Biochemist: The target is the bacterial divalent-cation tolerance protein CutA: MALLPGPVADGDVLQVFTTLPAAEDAERLARALVESGQAACVQVAGPINSTYRWQGRVEHTREWLCLVKTDRRHWPALEQAVLRLHPYDTPELIAVPVVAGNRRYLDWLASVMAGGGQEE

The starting nanobody, numbered sequentially along its chain, is: QVQLQESGGGLVQPGGSLRLSCAASGSISDINPMGWYRQVPGKERELVATIKSSGSTIFADSARGRFTISRGNAKNTVYLQMNNLKPEDTAVYYCWSGSKPGGGVSTWGQGTQVTVSS

In silico complex, binder last:
Amino acid sequence: MALLPGPVADGDVLQVFTTLPAAEDAERLARALVESGQAACVQVAGPINSTYRWQGRVEHTREWLCLVKTDRRHWPALEQAVLRLHPYDTPELIAVPVVAGNRRYLDWLASVMAGGGQEE
Amino acid sequence: QVQLQESGGGLVQPGGSLRLSCAASGSISDINPMGWYRQVPGKERELVATIKSSGSTIFADSARGRFTISRGNAKNTVYLQMNNLKPEDTAVYYCWSGSKPGGGVSTWGQGTQVTVSS
Repeated sequence: MALLPGPVADGDVLQVFTTLPAAEDAERLARALVESGQAACVQVAGPINSTYRWQGRVEHTREWLCLVKTDRRHWPALEQAVLRLHPYDTPELIAVPVVAGNRRYLDWLASVMAGGGQEE
Repeated sequence: QVQLQESGGGLVQPGGSLRLSCAASGSISDINPMGWYRQVPGKERELVATIKSSGSTIFADSARGRFTISRGNAKNTVYLQMNNLKPEDTAVYYCWSGSKPGGGVSTWGQGTQVTVSS
């Protein structure tokens, strides 16, 4: 079944995932997204083991995971920034809506994103 | 699987130039993103430059303006031209290729030493 997510309101919080081939790639991306105001925060975890099927074989590789907090309004600019900065041709870049959370944390996140994300 | 072979490293004086080459072999039916990362002992690998299958490039800030990256005519070779080298550029340089959609198959070369003496 094709997933047809309903419209996500502009202020809805998104949890975004992407993986990168080196720790510094992930750190560079995290810094760029927060400094540009496209994300409220980015967590870097790694190394992780990625397992996938490729050309008839199951392969393993080490990657670094970025966990990005943003909102629906900023998604188009965030997506373009990630694609520009990411070394893969077709990176994993997926978003899920945050349906519940610590209210005070979500209020903080909304306040950071509400300023349009610009910090100079 | 892709196998990567680097060449072109060496010892150079500050202000000098080197050209690194990397040849990919093995399963090369598609043009893959390729590039160069470097590692100083005690630090994680960092990006230097990559070139995507589209020809788009990414450079680290430290490399922008001094380094260029290009593909060879056969598309399975990538070159890094490094100009105006500085002692801070001393590192092991690794060729990299990331071959499948969604990331995944990162292949790394064995590394070539670049030393910029001060």

Structural biologist: The structures and binding effects here all come from computation, not measurement.

Biochemist: With the starting nanobody as our template, what does G102L in CDR3 do?

Structural biologist: Predicted affinity stays about the same. Leucine packs against target Y52, but glycine's backbone hydrogen bond to target T90 goes, as does CDR3 packing on target W54 and T90. Gains and losses may cancel, and the template stands.

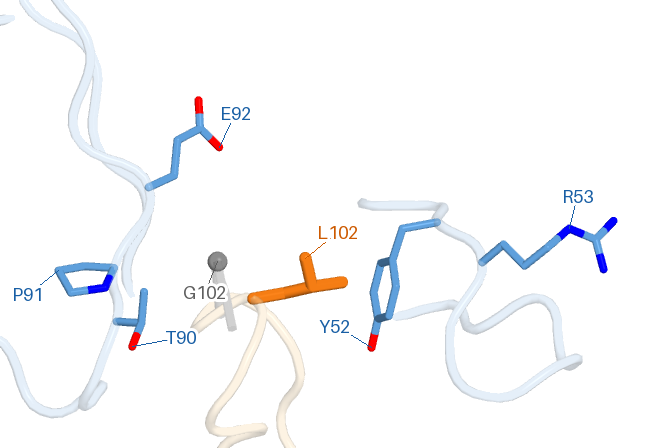
G102L near target Y52 and T90, with the old side chain gray, the new one orange and target residues blue. Throughout, dashed lines are the polar contacts of just the one model drawn; some don't hold up in repeat predictions, and the text doesn't count them.

Biochemist: What about P33I in CDR1 together with G104L in CDR3?

Structural biologist: That variant is far less likely to bind, by the model, and is dropped. In the template, P33 rests against target D89 and the G104 backbone hydrogen-bonds to target Y52. The variant has no reliable pose, so I can't say what replaces them or which change is responsible.

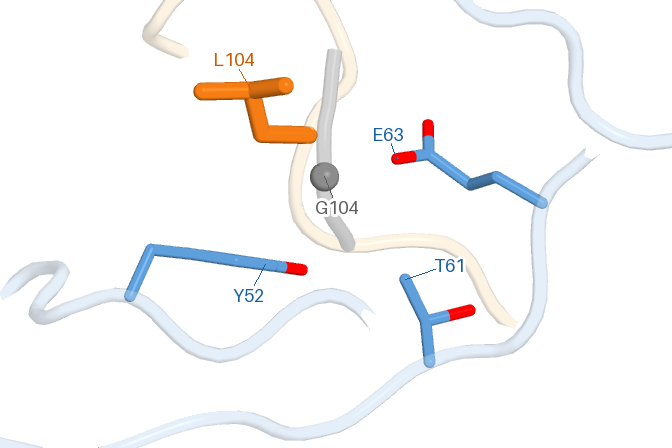
G104L with target Y52, T61 and E63.

Biochemist: And G104E alone?

Structural biologist: Predicted binding is essentially unchanged, so glycine stays. Glutamate lies against target Y52 in place of the backbone hydrogen bond. Apparently this position can accept a side chain, even a charged one.

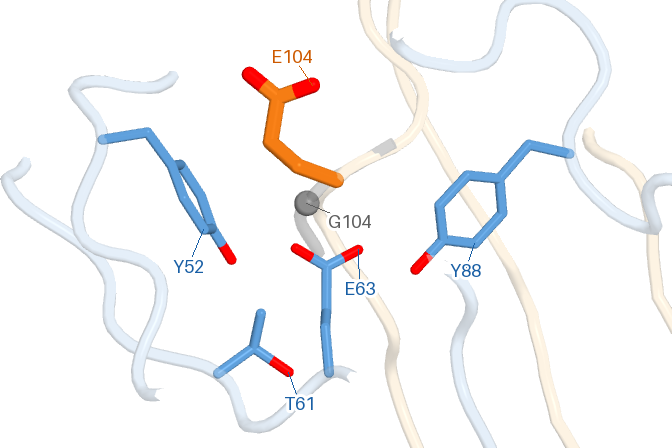
G104E with target Y52, T61, E63 and Y88.

Biochemist: How does the neighboring G103L fare?

Structural biologist: It makes little difference to predicted affinity and isn't kept. Glycine only grazes target Y88 and T90, whereas leucine packs on target W54. But binder V105 loses its own contact with that ring, so one hydrophobic contact seems simply to replace another.

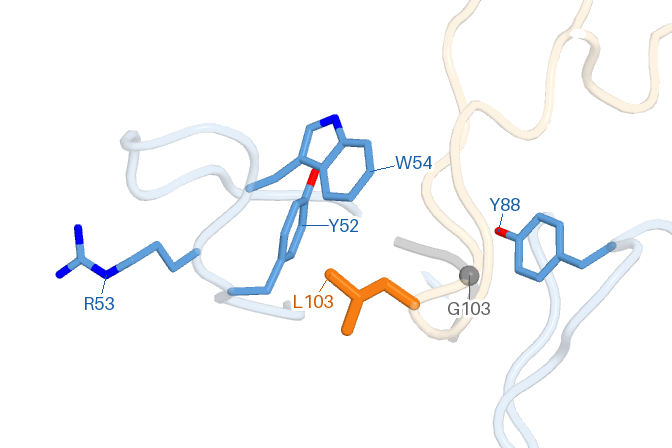
G103L with target Y52, W54 and Y88.

Biochemist: What happens with T50Y and S53N, both in CDR2?

Structural biologist: The pair is predicted to bind more weakly, and we keep the template. T50 sits at the edge of target P87, while S53 hydrogen-bonds to target D89 through backbone and side chain. Larger residues might crowd this target loop, but there is no trustworthy pose to check.

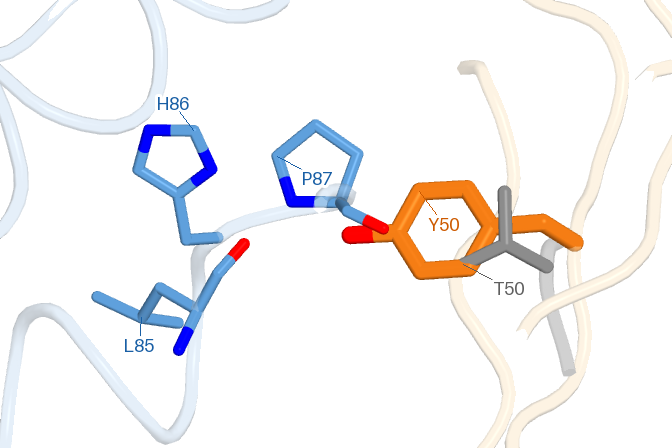
T50Y with target L85, H86 and P87.

Biochemist: Does S27N in CDR1 matter?

Structural biologist: Predicted affinity hardly moves. Serine has no consistent contact with the target, and asparagine only brushes target Q55, probably too lightly to count. Serine stays.

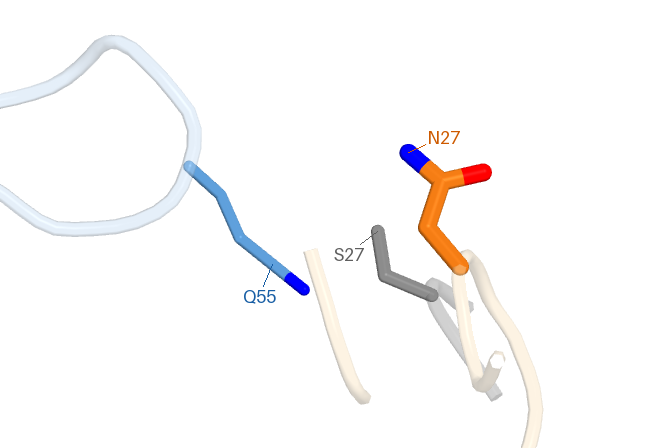
S27N with target Q55.

Biochemist: What about I58V in CDR2?

Structural biologist: The variant is about as likely to bind as the template, by the model, and isn't adopted. Isoleucine packs on target L85 and H86, where a helix gives way to a loop. The shorter valine keeps only L85, suggesting that the H86 contact is dispensable.

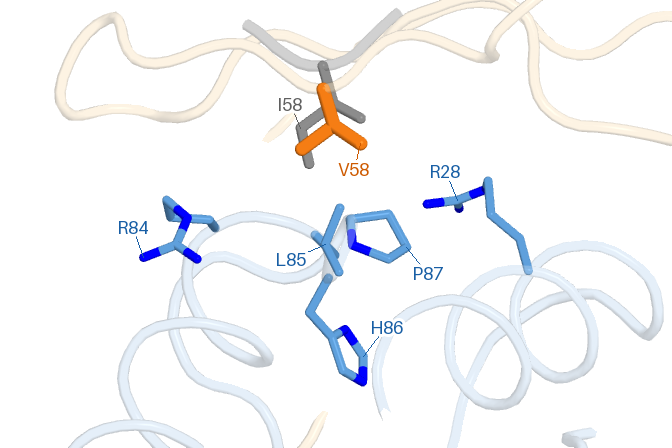
I58V with target L85, H86 and P87.

Biochemist: And G98N in CDR3?

Structural biologist: Predicted affinity rises, and this becomes the template. Glycine makes no lasting contact, but asparagine packs against target Y88, and the binder's G104 backbone gains hydrogen bonds to target T61 and Y88. A flat amide can lie well against an aromatic ring, and replacing glycine may also steady the loop.

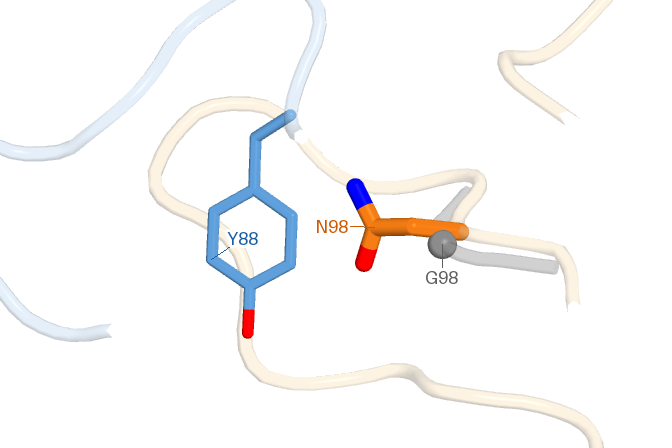
G98N with target Y88.

Biochemist: On that template, what does I58M do?

Structural biologist: It is predicted to bind about as tightly, so isoleucine remains. Methionine keeps target L85 and swaps H86 for P87, while binder G104 loses its bond to target Y88. As with valine, a hydrophobic side chain reaching L85 appears sufficient.

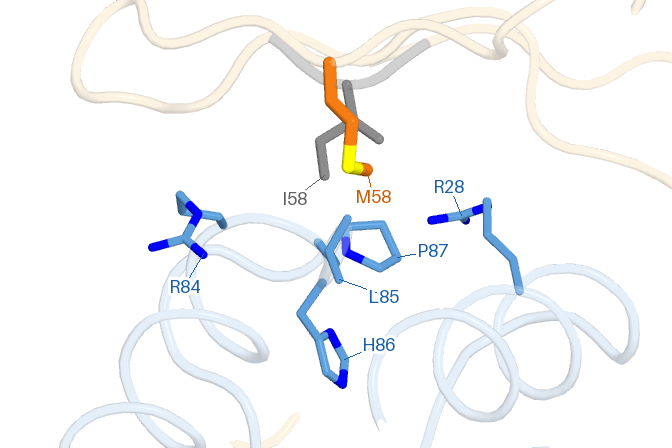
I58M with target L85, H86 and P87.

Biochemist: How about N32G in CDR1?

Structural biologist: This variant is predicted to bind more tightly and takes over as the template. Both residues merely skim target D89. Elsewhere, binder D30 gains a hydrogen bond to target Q55 and binder V105 packs on target E59, though binder G104 loses bonds to target E63 and Y88. Glycine may let CDR1 settle differently, but the contacts don't clearly explain the gain.

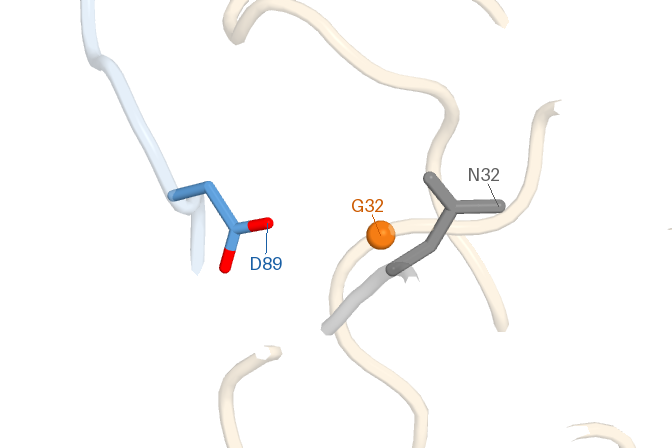
N32G with target D89.

Biochemist: What comes of K100R in CDR3?

Structural biologist: There is no real shift in predicted affinity, and lysine stays. In this template it lies at the margin of target W54 and D89, and arginine just brushes W54. Neither forms a salt bridge with the aspartate, which may be why they are interchangeable.

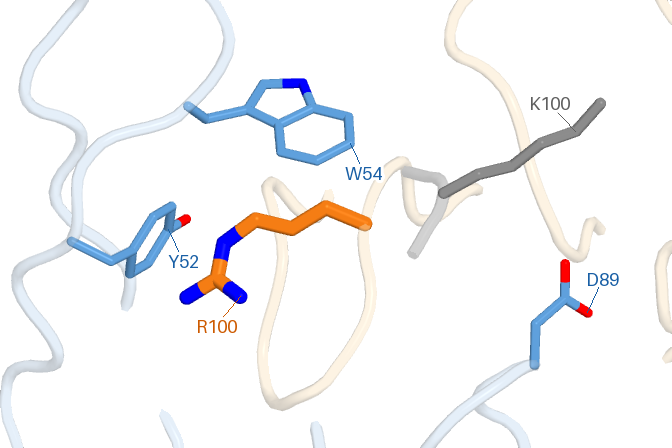
K100R with target Y52, W54 and D89.

Biochemist: And P33A in CDR1 with S106N in CDR3?

Structural biologist: Predicted affinity is higher, so both changes enter the template. Proline packs on target Y88 and D89, whereas alanine has only glancing contact with target P87 and D89. Serine scarcely reaches Y88, but asparagine packs against it and hydrogen-bonds to it. That suits tyrosine's ring and hydroxyl and may offset hydrogen bonds lost elsewhere, including binder G102's to target T90. Still, neither change appears alone, so neither gets the credit.

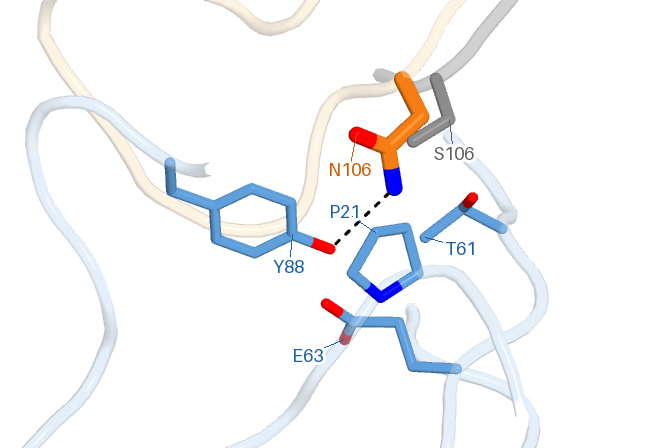
S106N with target P21, T61, E63 and Y88.

Biochemist: What does V105M in CDR3 do?

Structural biologist: Predicted affinity holds level, and valine is retained. Both residues pack on target Y52 and hydrogen-bond to it through the backbone, while methionine trades target W54 for E59. The shared grip on Y52 may be what matters.

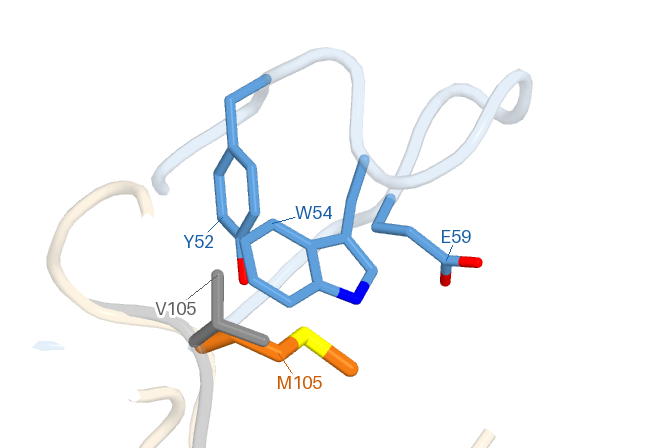
V105M with target Y52, W54 and E59.

Biochemist: What about I58P in CDR2 plus N106K in CDR3?

Structural biologist: Predicted affinity falls, so the template is unchanged. Proline keeps target L85 and loses H86, as valine does harmlessly, but it also restricts the backbone. Lysine still hydrogen-bonds to target Y88 and reaches target P21, T61 and the R62 backbone, yet no longer packs on the tyrosine. Backbone strain or that lost packing could be the cost, but the pair doesn't separate them.

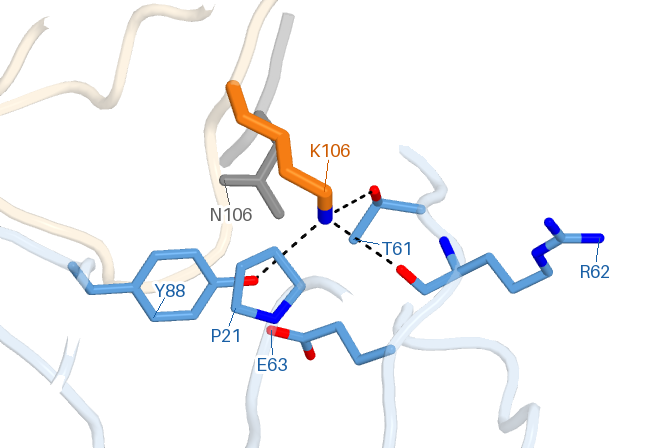
N106K with target P21, T61, R62 and Y88.

Biochemist: And S53N in CDR2 combined with N98W in CDR3?

Structural biologist: The model makes this variant less likely to bind, and it is set aside. Tryptophan extends position 98's packing from target Y88 to D89 and T90, but binder G103 loses its backbone bond to T90. Asparagine at 53 gives up serine's hydrogen bonds to D89. Both variants containing S53N fare worse, which casts suspicion on it, though each carries another change.

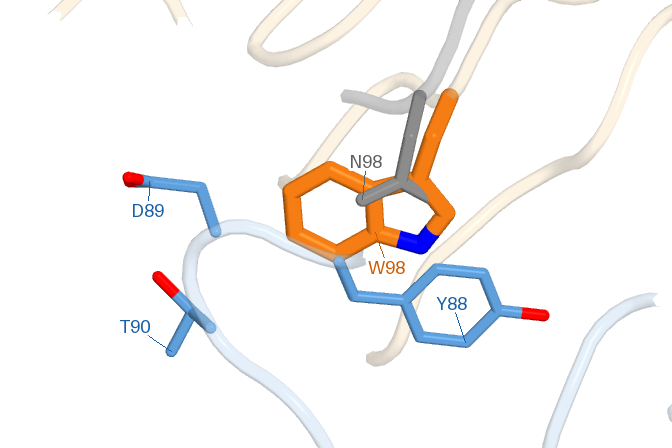
N98W with target Y88, D89 and T90.

Biochemist: How does D30N in CDR1 turn out?

Structural biologist: Predicted binding is much the same, and aspartate stays. Asparagine keeps the packing on target W54 but loses the hydrogen bond to target Q55, while binder K52 gains contact with target D89. Neither the charge nor the Q55 bond seems essential.

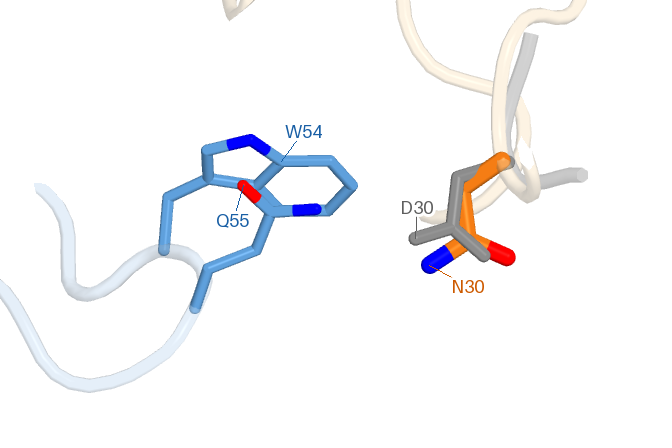
D30N with target W54 and Q55.

Biochemist: Which design is best overall?

Structural biologist: The template carrying N32G, P33A, G98N and S106N. It is predicted to bind far more tightly than the starting nanobody, with a confidently modelled interface. Its sequence is: QVQLQESGGGLVQPGGSLRLSCAASGSISDIGAMGWYRQVPGKERELVATIKSSGSTIFADSARGRFTISRGNAKNTVYLQMNNLKPEDTAVYYCWSNSKPGGGVNTWGQGTQVTVSS

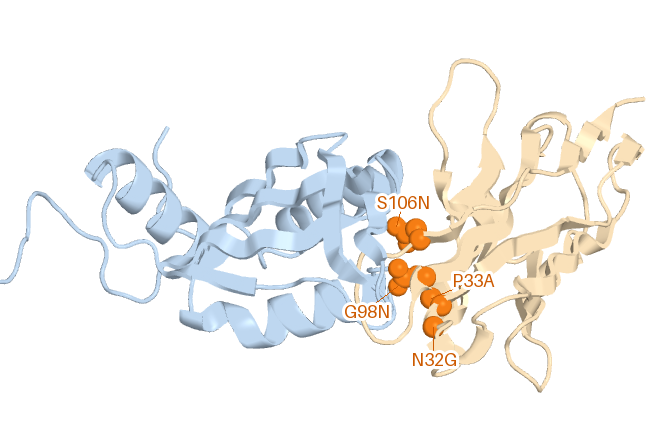
The final complex, with the target pale blue, the binder pale orange and side chains that differ from the start as orange spheres.

Biochemist: So what does this target want from a binder?

Structural biologist: The predictions favor close engagement of the target loop from H86 to T90. Binder W96 packs on target P21, P87 and Y88, and asparagines at 98 and 106 add compact polar side chains against Y88. From CDR2, a small hydroxyl side chain at 53 hydrogen-bonds to target D89, K52 bonds to the backbone of target L83 and H86, and a hydrophobic residue at 58 covers target L85.

On the strand bearing target Y52 and W54, the modelled contacts include CDR3 backbone hydrogen bonds and a hydrophobic residue at 105. Framework residues Y37, E46 and L47 meet the target helix around E24, D25 and R28, though no variant tests them. In CDR1, the predictions favor glycine at 32 and accept alanine at 33 alongside N106.

Larger side chains at 102 to 104 bring no predicted gain on their own. The combinations to avoid are P33I with G104L, I58P with N106K, and S53N with either T50Y or N98W. Extra contacts alone don't ensure higher predicted affinity, and the safer course appears to be building around target Y88 while preserving serine's bonds to target D89.